The target is a TfoX N-terminal domain-containing protein from the TACK group of archaea. Its binding site is a patch of methionines and aromatic side chains spread across several strands and loops, with charged residues, mostly basic, around the rim.

Target sequence: MIIPRPDEKSKEFFKSLLPDEPRVTIRPMFGNISAFVNGNMFAGLFGNDLFERLSEESREELLEKEGASLLEPMKGRPMKEYVVIPKAWRRQHETARTWVIRSLDWTSELPPKKKREQPHRLSNGKTRLLSGR

The starting design is a helical minibinder of 92 residues: EEFLEFLEQFNLDFLEDEDLSDEDELMLFMFFEQMVQKLKKMKENGVSDEEFKEEMEDWFEEMVEEDGYDGDEIEIFRKFFESFLEAVLKQQ

The predicted pose of the binder on its target:
């Protein structure tokens, strides 16, 4: 089943949870939106569901709460590292923010992904990859 | 329905062959969903195989050009896209 794009209310909520830090970047992701630290995704929207990357212990703790679930883009294939927060947390901003910070802190300890400069656009609008490293 | 089952199985097969991280799988799934949307729109319009191929290739270049993905991300998307296009054209 095709997942609807996040609405503006969900995007505003998600952005409101993110700390204003230079290490945090936000990227569009094919109509969705996600946040990264050191090149590693730690949280985002999948449709109107907010997901977070967490340690195994934190995932187990979160999954005990009513309304939390593993992110499962393909039925029968839940992801190992990402948990969807309860929808009720839309009304519990401090709780939601605490868990986003936990996600950020955990993910920031992972090996950084090497990031290149963004591909340069050619004058005709085409993207040119930097292949001669 | 049979076509959707084909697409889902194709996606599963690709994911099992490529040993991707959860992050890359999620990105690829989001990309896959956009491709399915494009395919549905084209099927509603009844395009020829030649028009289909051209339109999908143009769509792919637009998708990767506009969003500022890095070279490693584009290579995964391109490999998936090329395999996908070949499989869909063969299905017809």

Every structure and binding effect here is computed, not measured in a lab.

The binder's second helix lies across the site. Its L26, M27 and M30 meet a hydrophobic floor that includes target M29, F36, M41, F46 and F51, flanked by loops carrying target F30 and M74. Mutations always refer to the binder, and each variant is built from and compared with the best design so far, the incumbent.

The E66L variant is predicted to keep about the affinity of the starting design. Position 66 is on the binder's third helix, and neither glutamate nor leucine makes a steady contact there, so the added hydrophobic surface seems to have no partner. The starting design remains the incumbent.

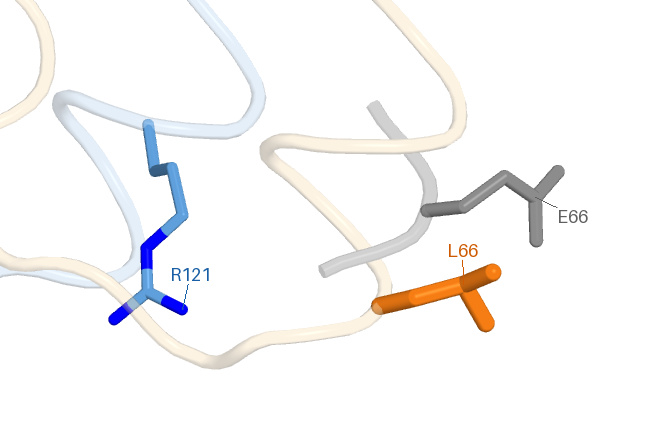
E66L with target R121, showing the old side chain in gray, the new one in orange and the target in blue. Each close-up shows one of several predicted models, with close polar atoms joined by dashes; the text counts only contacts that most of the models share.

What M63D/E66W does, basically, is leave modelled binding as it was. On the third helix, binder M63 rests against target F30, a contact that aspartate gives up, while tryptophan at 66 finds no steady partner. Binder Q34 also loses its hydrogen bond to the target F30 backbone, and binder E73 its salt bridge to target R27. These contacts appear dispensable here, but the pair is not kept.

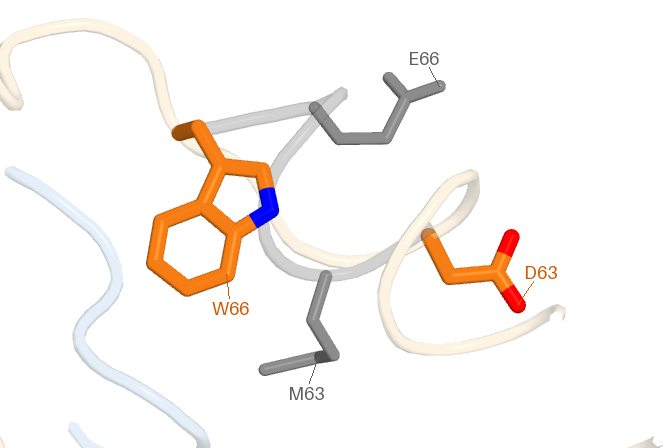
M63D/E66W, with the old binder laid onto the new pose and no target residue near enough to draw.

For L12V, the prediction is roughly unchanged affinity. Leucine on the first helix touches target M74, and the smaller valine still reaches it. A hydrogen bond appears between binder E33 and the backbone of target I3, to no clear benefit, and the incumbent stands.

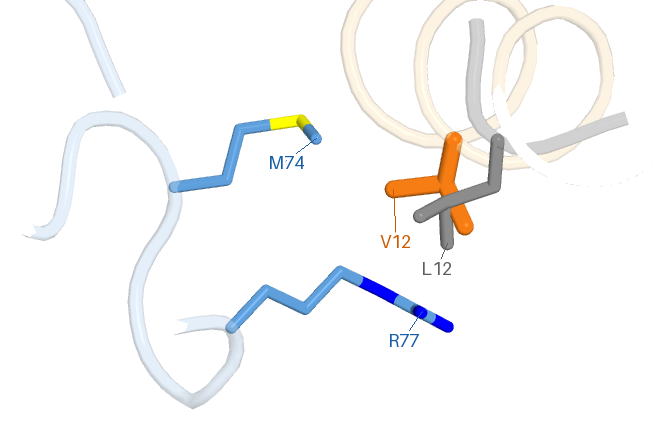
L12V beside target M74 and R77.

When F31L is introduced into the incumbent, predicted binding improves. Both phenylalanine and leucine at this second-helix position sit against target F30. The differences lie elsewhere: binder E8, L26 and M30 pick up target M74, Y82 and F51, respectively, while binder D24 loses its salt bridge to target K113 and binder F29 leaves target F46. The smaller leucine may let the helix settle more comfortably while still covering the target's ring. F31L is carried forward.

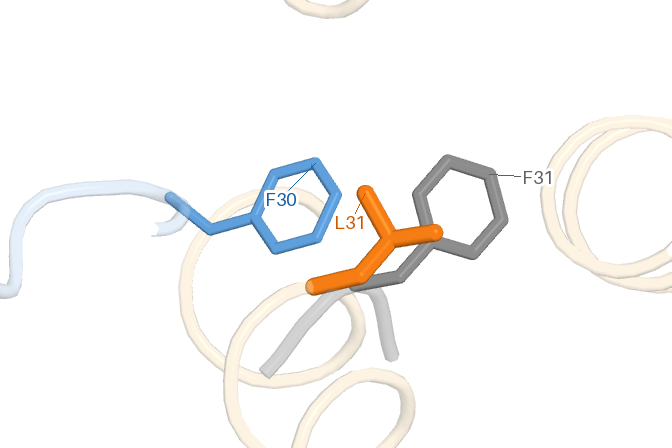
F31L beside target F30.

With F29Y/E33N in place, the target is expected to be engaged better than by the incumbent. Both positions are on the second helix. Tyrosine keeps phenylalanine's contacts with target P73 and M74 and adds M79, a sensible fit because aromatic rings pair well with proline and methionine. Asparagine retains glutamate's hydrogen bond and packing with target I3, but no longer reaches I2.

Elsewhere, binder D24 regains its salt bridge to target K113, and binder D67 meets target P28. Neither mutation is tested alone, so the credit can't be divided. Both join F31L in the new incumbent.

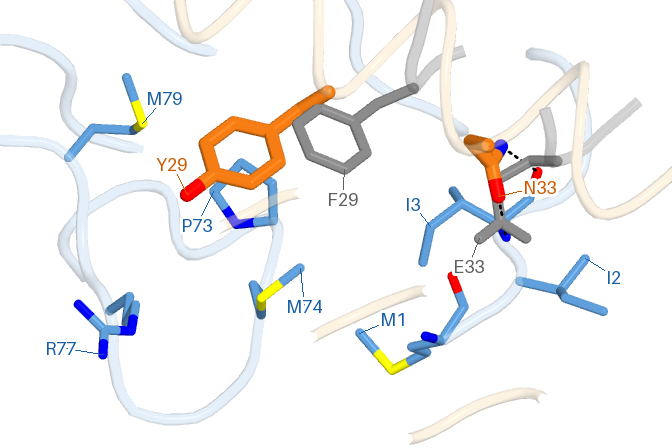
F29Y/E33N with target M1, I2, I3, P73, M74, R77 and M79.

The M30I variant is predicted to lose a great deal of affinity. Binder M30, in the middle of the second helix, reaches target F30, N32, F46 and F51. Isoleucine keeps only N32 and F46. The pose shifts, and binder D22 loses its hydrogen bonds to the backbone of target K80 and E81. A long, flexible methionine probably threads between these rings in a way that a shorter, branched side chain cannot. Methionine stays.

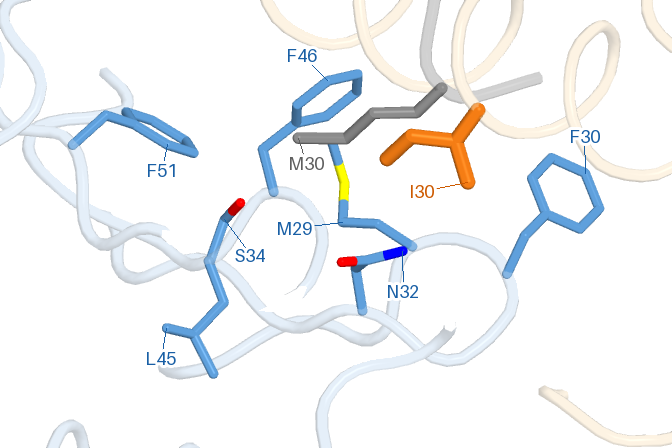
M30I among target M29, F30, N32, F46 and F51.

What L31K/D72L does is sharply reduce computed binding. Lysine at 31 only grazes target F30, which leucine had covered. On the fourth helix, position 72 goes from brushing target R116 to having no steady contact. The binder moves, with its E8 losing target M1 and M74 and its M30 losing target N32. Putting a charge into a hydrophobic contact is the likelier cause, although the mutations aren't separated. Both are dropped.

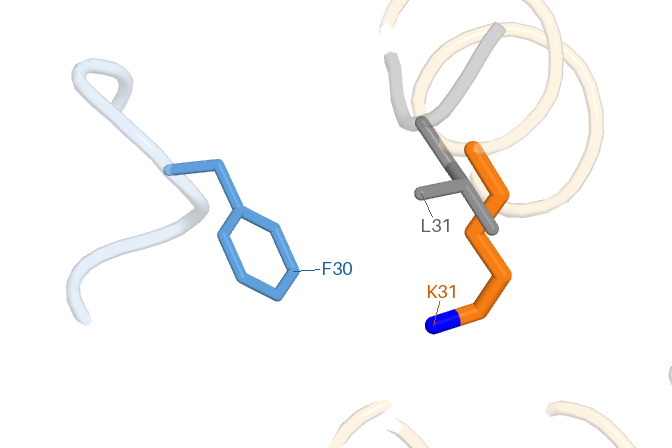
L31K beside target F30.

Variant Q34F/F77E comes out about level with the incumbent in predicted affinity. On the second helix, Q34 hydrogen-bonds to target R5 and the F30 backbone, whereas phenylalanine leans on target I3. On the fourth, F77 touches target F30, while glutamate lies along target P28, M29 and F30 and bonds to the F30 backbone. The pose is different, so this may be a comparable alternative arrangement, which says little about what the original pose tolerates. The incumbent is unchanged.

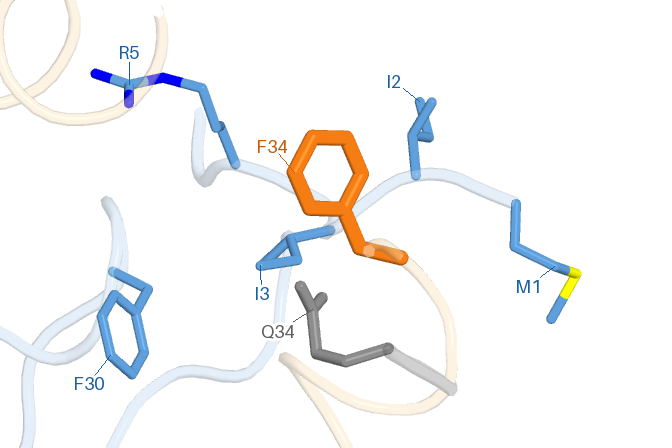
Q34F with target M1, I2, I3, R5 and F30.

When E23K/E61L is introduced, modelled binding weakens. Binder E23, near the start of the second helix, forms salt bridges with target R53 and K113, rests on target M41 and hydrogen-bonds to its backbone. Lysine loses all of that, touching target F36 and landing near the like charges of target R27 and K115. The pose shifts, and binder D22 loses its bonds to the target backbone. Position 61, on the third helix, has no steady contact either way, which points to the charge reversal. Neither mutation is kept.

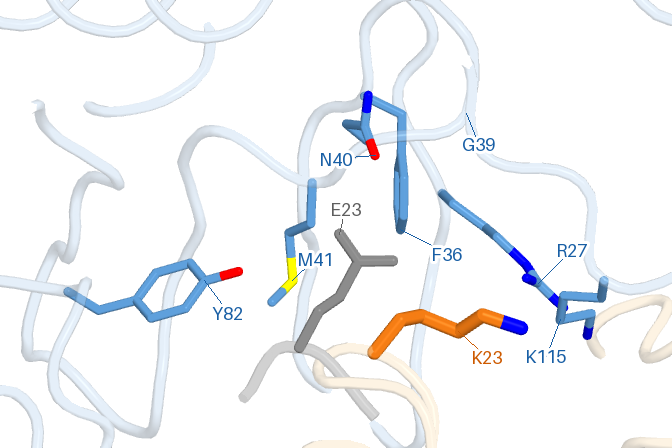
E23K with target R27, F36, M41, Y82 and K115.

With E23Y/G71A in place, the target is predicted to be engaged far worse than by the incumbent. Tyrosine fits against target M29, F36 and M41, but the glutamate's salt bridges and hydrogen bond are gone. Again the binder shifts and its D22 loses its hold on the target backbone. Position 71, on the fourth helix, has no steady contact before or after, though replacing a glycine could affect the binder's own shape. Extra packing at 23 seems a poor substitute for the polar network, and the variant is set aside.

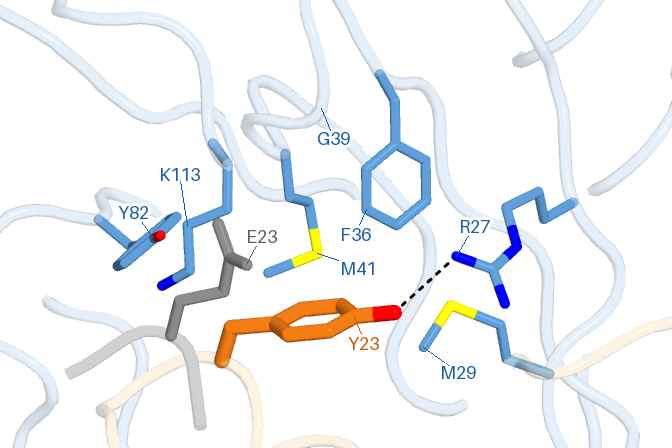
E23Y with target M29, F36, M41 and K113.

The E8K variant is expected to bind about as well as the incumbent. Glutamate on the first helix touches target M74 and hydrogen-bonds to the backbone of target M1, while lysine keeps only the M74 contact. Other contacts are traded: binder E23 gains a salt bridge to target R116, for example, as binder D24 loses one to target K113. The sign of the charge at position 8 appears to matter little, and glutamate stays.

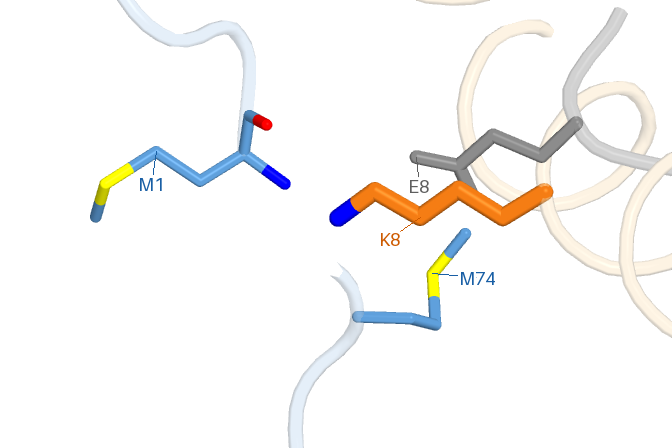
E8K with target M1 and M74.

What E23L/I74L does is reduce predicted binding. Leucine at 23 still touches target M41, but its side chain can form neither salt bridges nor hydrogen bonds, and binder D22 once more loses its bonds to target K80 and E81. Position 74, on the fourth helix, has no steady contact in either form. The pair is discarded. Each replacement of binder E23 comes with a second mutation, but losses with basic, aromatic and aliphatic side chains all suggest that the carboxylate matters.

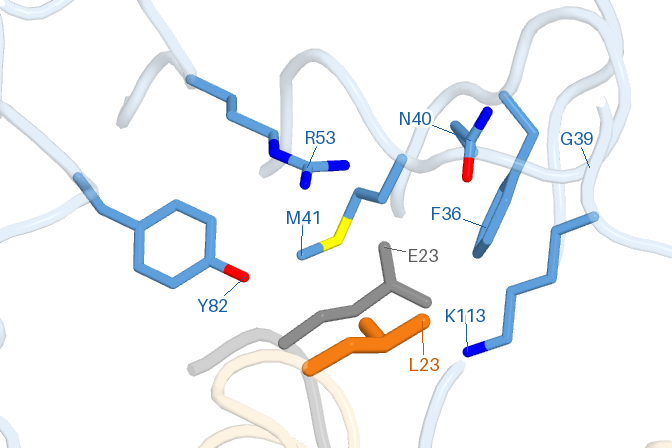
E23L with target F36, M41, R53, Y82 and K113.

For M30D, the prediction is a large loss of affinity. Aspartate hydrogen-bonds to target N32 and still touches F46, but gives up target F30 and F51. The pose shifts, again breaking binder D22's bonds to the target backbone. Like isoleucine, aspartate seems to lack the necessary reach, and burying a charge among aromatic rings probably adds a cost of its own. The incumbent holds.

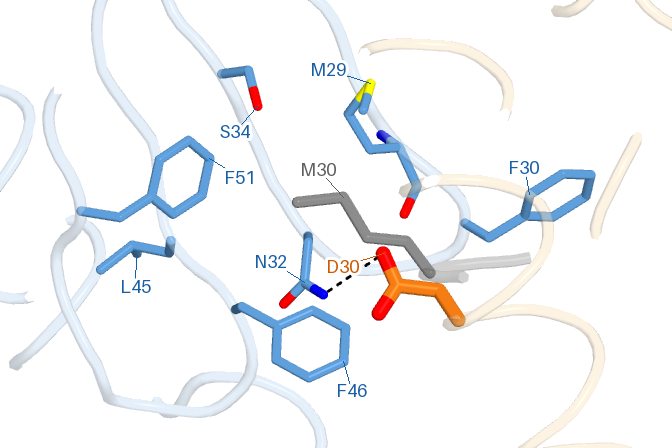
M30D among target M29, F30, N32, F46 and F51.

When Y69M is introduced into the incumbent, computed binding improves. In the loop between the third and fourth helices, tyrosine touches target M29 and F30 and hydrogen-bonds to the F30 backbone. Methionine keeps only the packing against F30. Binder Q34 also loses its bond to that backbone, and binder D67 leaves target P28.

The gains are on the second helix, where binder Y29 and N33 reach target F46 and binder E25 meets target M79. The local contacts alone don't explain the result, but a more flexible side chain may let that helix seat better. Y69M is carried forward.

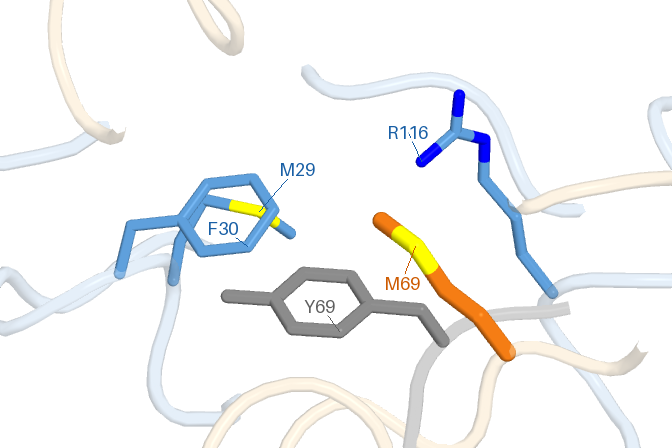
Y69M with target M29, F30 and R116, with the old binder laid onto the new pose.

With D72E/E73K in place, the modelled binder engages the target less well than the incumbent does. Neither fourth-helix position has a steady contact in the incumbent, and glutamate at 72 adds none. Lysine at 73, however, comes close to target K113, while binder D22 and Y29 lose their packing against target Y82 and F46, respectively. Repulsion from the basic rim is a plausible cause, though E73K isn't tested alone. Both mutations are dropped.

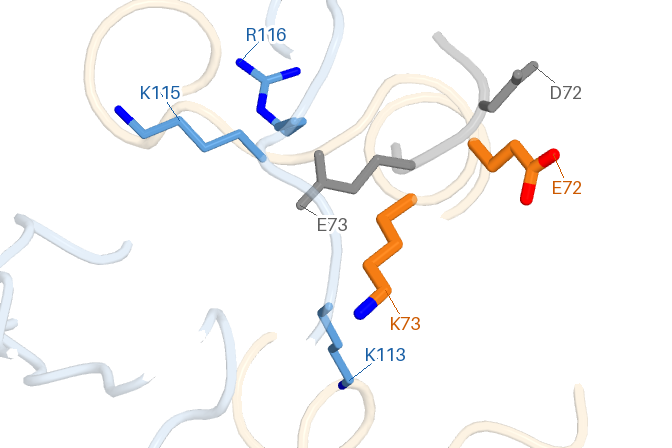
D72E/E73K with target K113, K115 and R116.

The D67N variant is predicted to lose affinity by a wide margin. On the third helix, binder D67 touches target M29 and hydrogen-bonds through its own backbone to target R27. Asparagine keeps that bond but moves its packing to target F30 and bonds to the F30 backbone. Meanwhile, binder L26 gains contacts and binder D22 loses its hydrogen bonds to target K80 and E81. Removing a negative charge or adding a hydrogen-bond donor may disturb the seating of the second helix, although the contacts don't fully explain so large an effect. Aspartate stays.

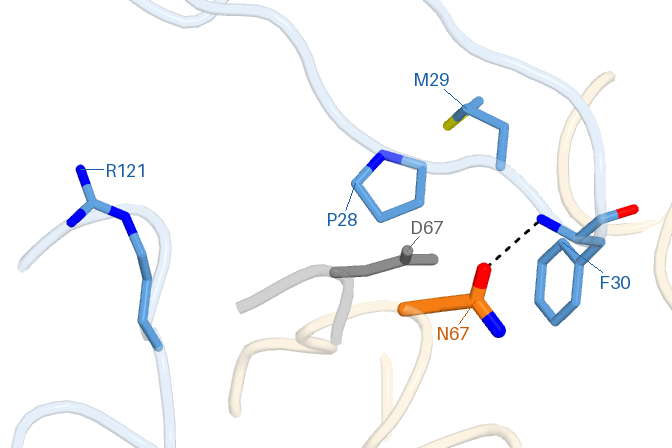
D67N with target P28, M29, F30 and R121.

The best design overall is F29Y/F31L/E33N/Y69M. It is predicted to bind far better than the starting design, and its interface is modelled with confidence.

Final sequence: EEFLEFLEQFNLDFLEDEDLSDEDELMLYMLFNQMVQKLKKMKENGVSDEEFKEEMEDWFEEMVEEDGMDGDEIEIFRKFFESFLEAVLKQQ

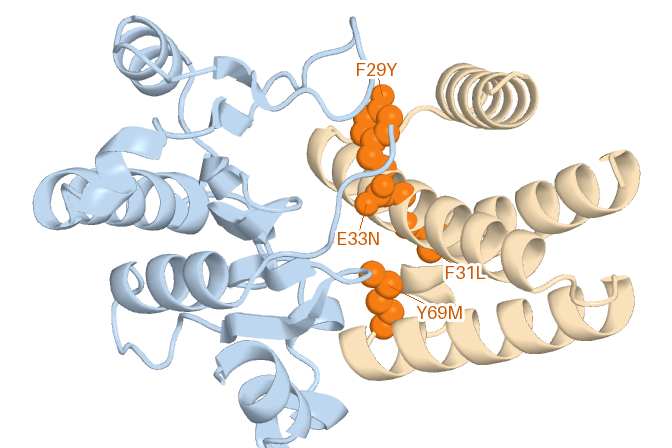
The final complex, with the target in pale blue, the binder in pale orange and the side chains that differ from the start as orange spheres.

The predictions favor a binder that lays a hydrophobic helix across the site and secures one end with acidic side chains. At the center, binder position 30 needs a long, flexible, nonpolar side chain such as methionine to reach target F30, F46 and F51. Binder L26 and M27 cover the neighboring floor, though neither is varied here. At the end of the helix, binder E23 pairs with target R53 and K113, and binder D22 bonds to the backbone of target K80 and E81. D22 is never mutated, but those bonds vanish in most variants predicted to bind worse.

Around target F30, the predictions prefer leucine at binder position 31 and methionine at 69 to the original aromatics. Tyrosine at 29 and asparagine at 33 are favored as a pair, facing the target's M74 loop and N-terminus, and aspartate at 67 is strongly preferred to asparagine. Binder positions 8, 12 and 66 tolerate the substitutions tried. The changes to avoid are shortening binder M30, removing the carboxylate at 23 or 67 and, judging from paired mutations, placing lysine against target F30 or near the basic rim at target K113.